A phenylalanine on a surface loop is the landmark of this site on the low molecular weight protein arginine phosphatase of Candidatus Epulonipiscium sp. Facing it is a helical minibinder of 70 residues. All structures and mutational effects described here come from computation, not from experiment.

Target sequence: MMRKILFVCTGNTCRSPMAQALAQHEFEKIDNQVEFFSRGLAVFAPSPPSKNALLIMQQYELDISYHQATQIQEEDIQVADLVLTMTREHKQYLTHHYPQWEYKVFTLKEYVEQEELDILDPFGGSLQTYQECAKDLQKQIILLSQKIK

Starting binder: SMFDILWKLIPILFKARKEGMPKSDIKELKEIIEELLKEGSYKSLLMHMLEFLDRLEEKVDEEEEEEEDQ

Backbone model:
Amino acid sequence: MMRKILFVCTGNTCRSPMAQALAQHEFEKIDNQVEFFSRGLAVFAPSPPSKNALLIMQQYELDISYHQATQIQEEDIQVADLVLTMTREHKQYLTHHYPQWEYKVFTLKEYVEQEELDILDPFGGSLQTYQECAKDLQKQIILLSQKIK
Amino acid sequence: SMFDILWKLIPILFKARKEGMPKSDIKELKEIIEELLKEGSYKSLLMHMLEFLDRLEEKVDEEEEEEEDQ
């Protein structure tokens, strides 16, 4: 039975914290008690989410202000039942570094059987760019909730 | 390959965070990463490395200013 799902992006300040918050919210709505967490591939210092990620999550009535960017460790992969990366490059990096865990690592879009495989990076973009990213993430997360329910 | 380069760079940057790094080495690494950015792959990861190196260089500059004042 699936209990813990890990989202991964590069910095853990934009896509993966938004994915985590959206997923926790959507699964709570259907009374599914899967726990979500998120990490980054290159987090050299803790930091809060980006300003635009905070603002967009507020529009979803979600508060991610207490999130601190956290570097992924092998223990995170071990405890996760499923690891969902934002892009193919993230997946490729993880499976190269941790080949023994390849069987549980997918891109989010691959896992929910979409033709496009990457969630586009909103970094450096406008609030509208973050909004489009959040809409895309929410779509994929709803599909995720249908697949693992 | 790009994977081999990135595999080596990540631990180097973590060591630099802990122990510091000479300013000349910081500049050399930034130049290497800027050249890698021209290839188009792993842009987000490479940009995060550059941002970290910029901050590390600023910290070294501040430490040098403090030593000169003493």
């Amino acid at each position: 039975m699936m209990r813990k799902i890990l989202f991964v992006c590069t910095g853990n300040t934009c896509r993966s914290p938004m994915a985590q918050a959206l997923a926790q919210h959507e699964f709570e709505k259907i009374d599914n008690q899967v726990e979500f967490f998120s990490r980054g591939l290159a987090v050299f210092a803790p930091s809060p989410p980006s300003k635009n990620a905070l603002l967009i999550m507020q529009q979803y009535e979600l508060d991610i202000s207490y999130h601190q960017a956290t570097q992924i460790q092998e223990e995170d992969i071990q405890v996760a039942d499923l690891v969902l990366t934002m892009t193919r490059e993230h997946k490729q990096y993880l499976t190269h570094h941790y080949p023994q865990w390849e069987y549980k690592v997918f891109t989010l879009k691959e896992y929910v059987e979409q033709e496009e495989l990457d969630i586009l990076d909103p970094f450096g973009g406008s609030l509208q760019t973050y909004q489009e990213c959040a809409k895309d993430l929410q779509k994929q997360i709803i599909l995720l909730s249908q697949k693992i329910k | 390959s790009m994977f081999d380069i990135l595999w080596k760079l990540i631990p180097i940057l973590f060591k630099a965070r802990k122990e510091g790094m000479p300013k000349s080495d910081i500049k050399e690494l930034k130049e290497i990463i800027e050249e890698l950015l021209k290839e188009g792959s792993y842009k987000s990861l490479l940009m995060h490395m550059l941002e970290f190196l910029d901050r590390l260089e600023e910290k070294v500059d501040e430490e040098e200013e403090e030593e000169e004042d003493q």

That phenylalanine, target Phe44, is surrounded by binder Leu13, Phe14 and Arg17 from helix 1 and Met49 and Phe52 from helix 3. Binder Ser44, Leu45 and His48 gather around target Thr10, while binder Phe3, Trp7 and the loop residue Tyr42 meet the target helix spanning Glu89 to His97. Each step mutates the best design so far, the incumbent, and is judged against it.

Step 1, F14L, leaves predicted binding about the same. On helix 1, leucine touches target Phe44 and Gln71 just as phenylalanine does, suggesting that these contacts do not require a ring. The starting design remains the incumbent.

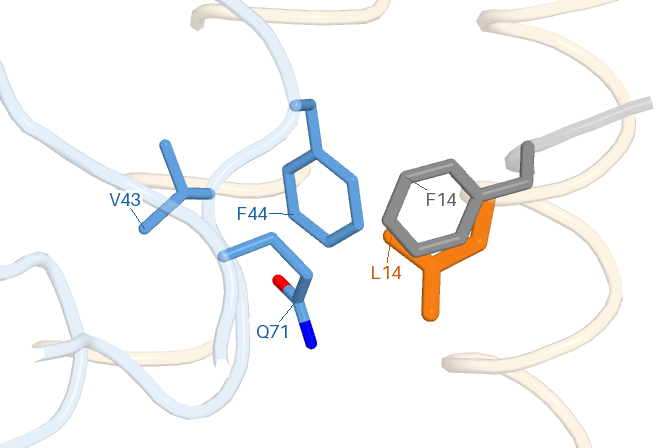
F14L beside target Val43, Phe44 and Gln71, with the old side chain gray, the new one orange and target residues blue. The close-ups each come from a single predicted structure, whose polar contacts are dashed; a bond that most other predictions lack is treated as absent in the text.

Step 2 makes F3E, and the modelled interface improves greatly. Binder Phe3 lies against target Gln92 and His96, whereas glutamate contacts Tyr93, His96 and His97 and hydrogen-bonds to His97 through its backbone. Binder Leu6 and Tyr42 also gain contacts with target Tyr93. A flexible, polar side chain may let the binder settle closer to this largely polar helix. The variant becomes the incumbent.

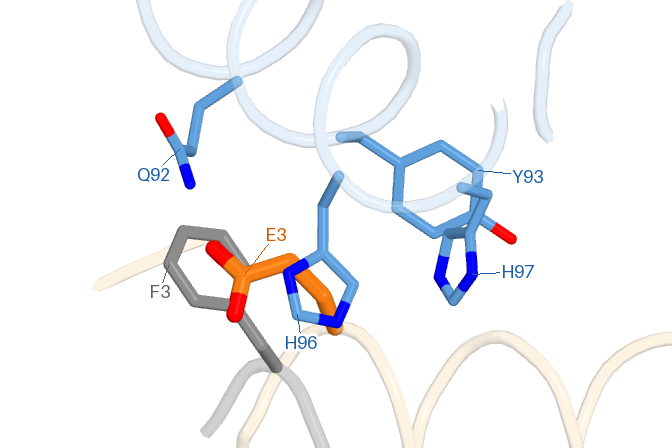
F3E beside target Gln92, Tyr93, His96 and His97.

In step 3, L6N+L45E, the predicted effect is strongly negative. In the incumbent, Leu6 rests on target Tyr93, and Leu45 on target Thr10, Leu41 and Ala42. The variant cannot be placed reliably on the target and is discarded. Burying polar groups where leucines sat is probably costly, but the two mutations cannot be judged separately.

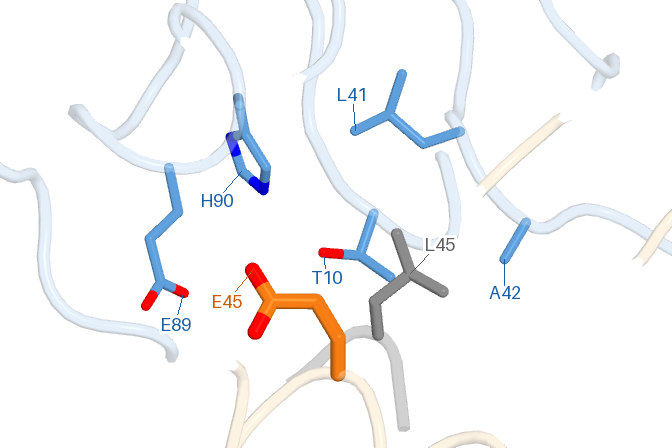
L45E, superimposed on the earlier pose, near target Thr10, Leu41, Ala42, Glu89 and His90.

The variant of step 4, Y42F+M49L, is predicted to bind far worse. Binder Tyr42 holds target Glu89 and Tyr93, and Met49 touches target Phe44, yet neither replacement keeps a stable contact. The binder shifts, bringing its Glu3 near the like charge of target Glu89. Losing the tyrosine hydroxyl, which bonds to the Tyr93 backbone, may contribute, as may M49L. Neither is kept.

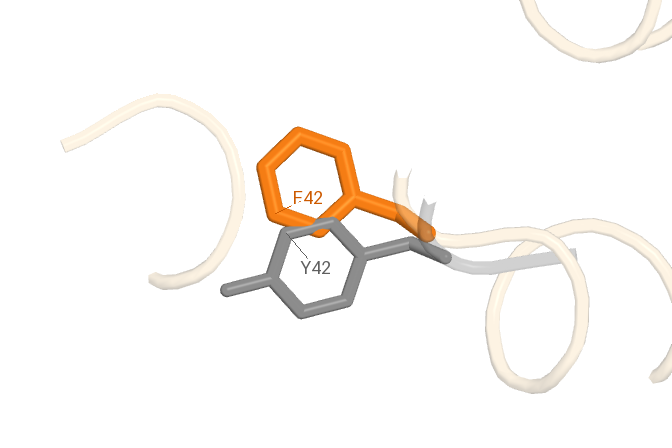
Y42F with the old binder superimposed on the new pose, and no target residue near enough to draw.

With E3K+L45F in step 5, the modelled interface deteriorates sharply. Binder Lys3 only grazes target Gln92, giving up the glutamate's contacts, and Phe45 keeps target Thr10 and Ala42 but loses Leu41. The binder again moves. Charge reversal, added bulk or both could be responsible, and the incumbent stands.

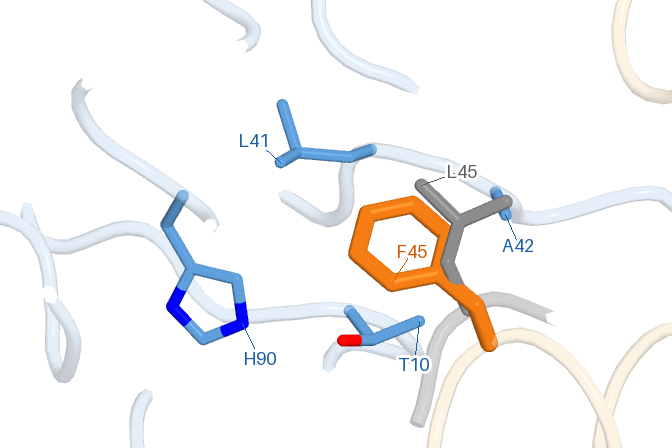
L45F beside target Thr10, Leu41, Ala42 and His90.

Step 6, E3D+E51D, has a negative predicted effect. Both side chains keep their charge but shorten by one carbon. Binder Asp3 hydrogen-bonds to target Gln92 but no longer reaches Tyr93, and position 51 on helix 3 loses a faint contact with target Phe123. Charge alone appears insufficient, and both glutamates stay.

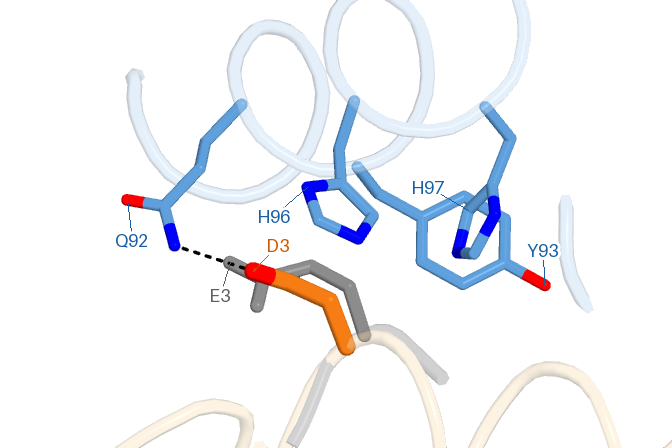
E3D beside target Gln92, Tyr93, His96 and His97.

Step 7 introduces F14H, and the design is predicted to bind better. Histidine preserves the packing against target Phe44 and Gln71 and adds a hydrogen bond to Gln71. Neither phenylalanine nor leucine has side-chain atoms that can make such a bond, so a polar ring plausibly suits this mixed aromatic and polar surface. His14 joins Glu3 in the incumbent.

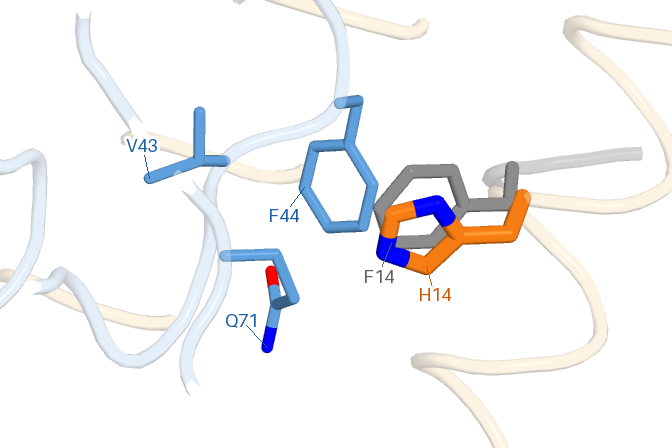
F14H beside target Val43, Phe44 and Gln71.

Step 8 is Y42N, and the modelled interface deteriorates greatly. Asparagine retains the backbone hydrogen bond to target Glu89 but lacks the ring's packing against Glu89 and Tyr93. Binder Glu3 also loses contacts along the same target helix. Tyr42, which is retained, therefore seems to help position helix 1 as well as its own loop.

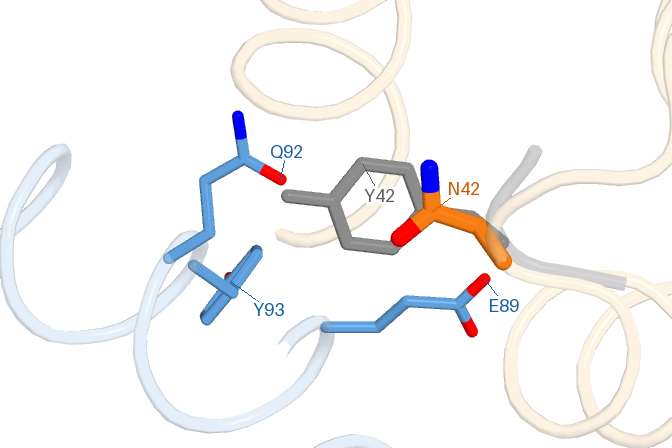
Y42N beside target Glu89, Gln92 and Tyr93.

For E3H, in step 9, the predicted effect is large and negative. In the current incumbent, Glu3 hydrogen-bonds to target Gln92 and lies against Tyr93. Histidine does neither, although it keeps the contacts with target His96 and His97. This single mutation ties the loss to position 3, so glutamate stays.

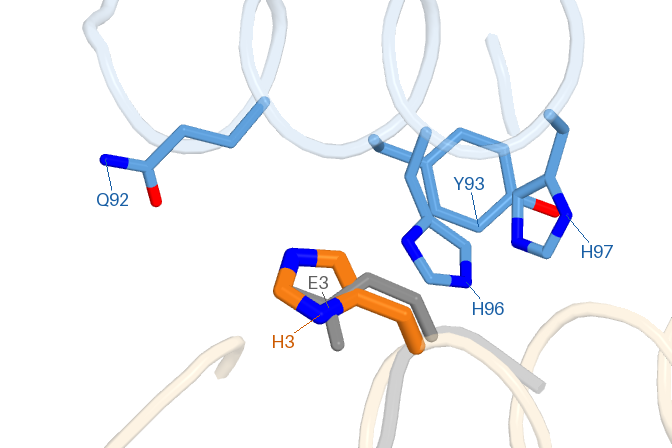
E3H beside target Gln92, Tyr93, His96 and His97.

Step 10 combines E3A+H48E, giving a design predicted to bind much worse. Binder Ala3 falls short of target Gln92 and Tyr93. On helix 3, His48 fits against target Thr10 and Gly11, whereas Glu48 merely brushes them and their surroundings. Either loss could matter, and the pair is dropped.

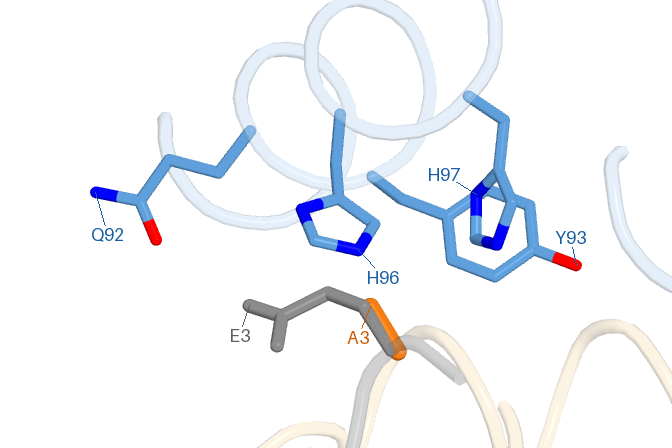
E3A beside target Gln92, Tyr93, His96 and His97.

In step 11, E3D+H14E, the modelled interface deteriorates severely. Binder Asp3 again misses target Tyr93. Glu14 only skims target Phe44, Gln71 and Gln73, without the histidine's packing or hydrogen bond. Helix 1 thus loosens in both places, though the share due to each is unknown. The incumbent is unchanged.

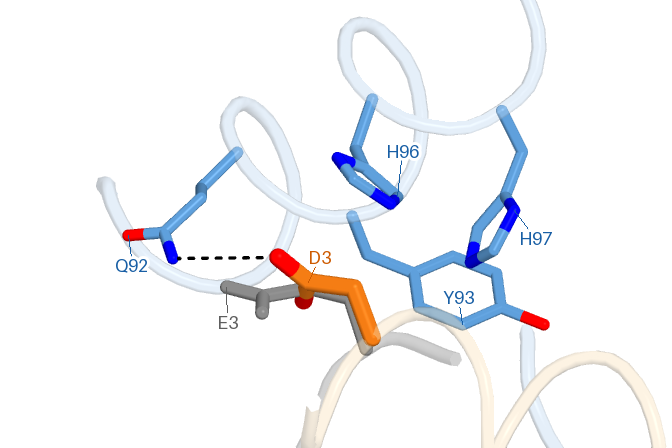
E3D with target Gln92, Tyr93, His96 and His97.

Step 12, E68G, is predicted to be neutral and is not adopted. The position lies at the far end of binder helix 3, where neither residue makes lasting contact with the target.

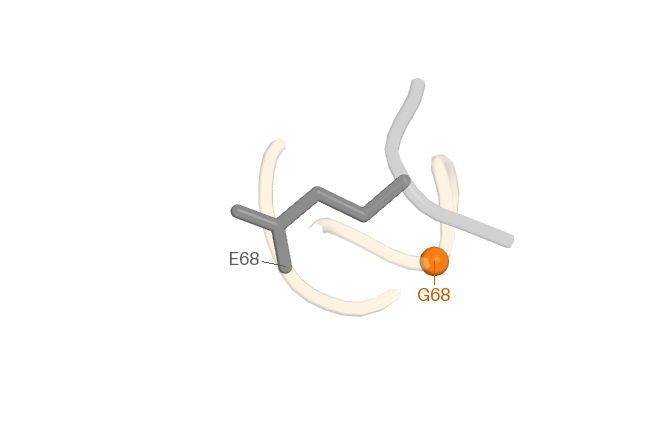
E68G, with no target residue near enough to draw.

Step 13 brings S44D+L45M, and the predicted effect is positive. Binder Ser44 hydrogen-bonds to target Thr10 and Asp121, whereas aspartate bonds to Thr10 and His90 and forms a salt bridge with target Arg15. Binder Met45 keeps the leucine's contacts with target Thr10, Leu41 and Tyr93, but not Ala42. The salt bridge may outweigh both repulsion from nearby target Glu89 and Asp121 and losses elsewhere, including the bond from binder His14 to target Gln71. Neither mutation is tested alone, and both enter the incumbent.

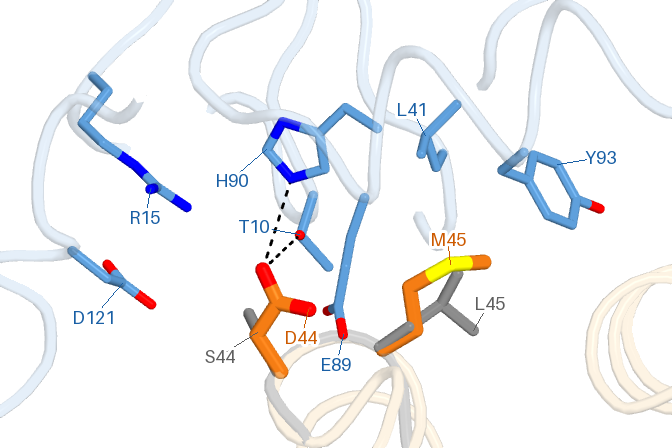
S44D+L45M among target Thr10, Arg15, Leu41, Glu89, His90, Tyr93 and Asp121.

After I10S in step 14, predicted binding is essentially unchanged. Binder Ile10 presses on target Phe44, which the smaller serine scarcely reaches. A new contact between binder Trp7 and target Tyr93 may compensate. The incumbent keeps isoleucine.

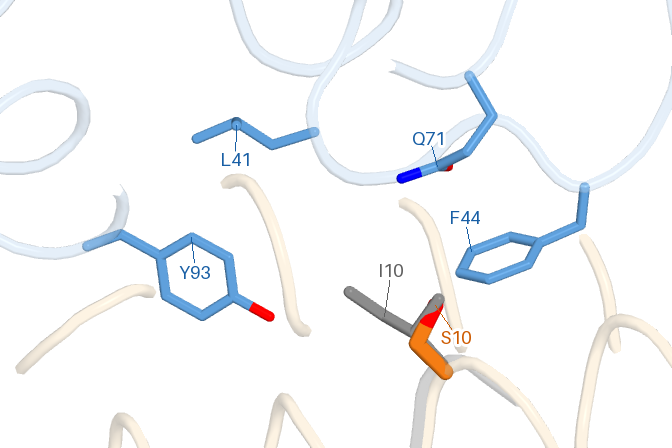
I10S beside target Leu41, Phe44, Gln71 and Tyr93.

Step 15, L13R+E51R, yields a variant predicted to bind far worse. Binder Leu13 touches only target Phe44, while arginine also reaches target Ala42 and Val43 and bonds to the Val43 backbone. Binder Arg51 sits more firmly on target Phe123 than glutamate does. However, binder Ile10 and His14 both leave target Phe44. The added contacts may come at the expense of better ones, though they do not clearly explain so large a drop. The pair is rejected.

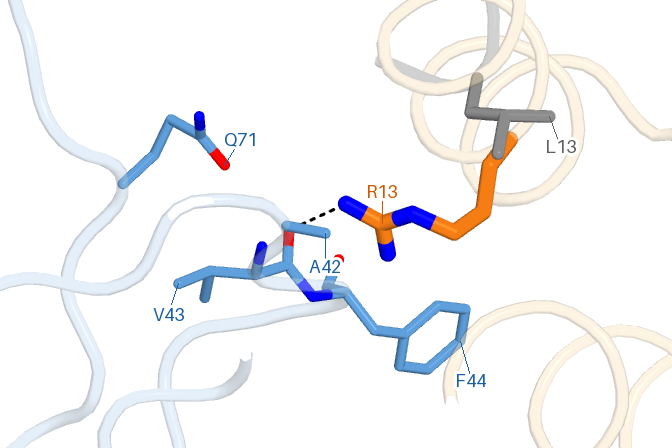
L13R beside target Ala42, Val43, Phe44 and Gln71.

With Y42H+F52Y in step 16, the modelled interface deteriorates. Binder His42 still meets target Glu89, but loses the tyrosine's packing on Tyr93 and its hydrogen bonds to the target backbone. Binder Tyr52 touches target Phe44 as Phe52 does. The visible losses are at position 42, although a cost from F52Y cannot be excluded. The incumbent stands.

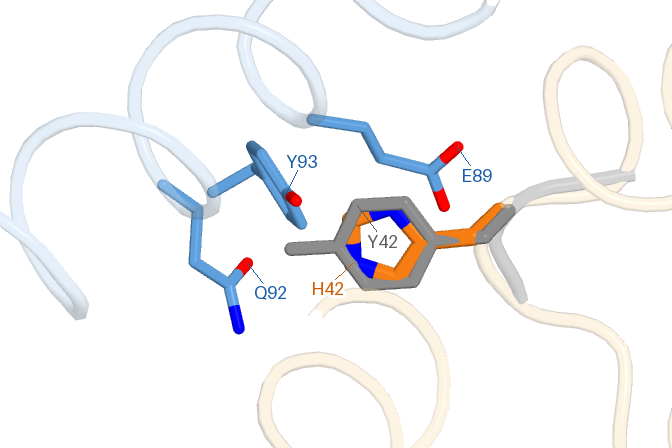
Y42H beside target Glu89, Gln92 and Tyr93.

The best design overall is that of step 13, carrying F3E+F14H+S44D+L45M. It is predicted to bind far better than the start, and its interface is modelled with confidence.

Final binder: SMEDILWKLIPILHKARKEGMPKSDIKELKEIIEELLKEGSYKDMLMHMLEFLDRLEEKVDEEEEEEEDQ

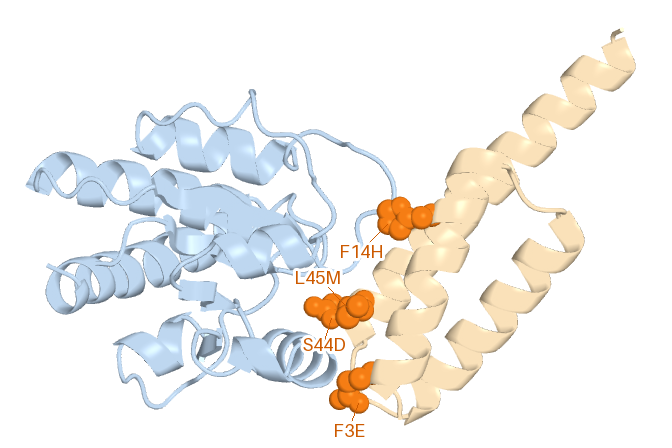
The final complex, with the target pale blue, the binder pale orange and side chains that differ from the start as orange spheres.

The predictions favor a binder that engages three neighboring patches. Along the target helix from Glu89 to His97, they favor glutamate at binder position 3, long enough to lie against target Tyr93 while bonding to Gln92, and tyrosine at position 42, which offers both a ring and a hydroxyl. Around target Thr10 and Arg15, they favor binder Asp44 paired with the nonpolar Met45, with His48 alongside. Around target Phe44, they favor a mostly hydrophobic rim of binder Leu13, Met49 and Phe52, completed by a polar ring at position 14. Binder positions 10 and 68 tolerate the smaller residues tried.

The clearest things to avoid are replacing binder Glu3 or Tyr42. With less certainty, because the evidence comes from paired mutations, the predictions also disfavor glutamate at binder positions 14, 45 and 48, and arginines at 13 and 51.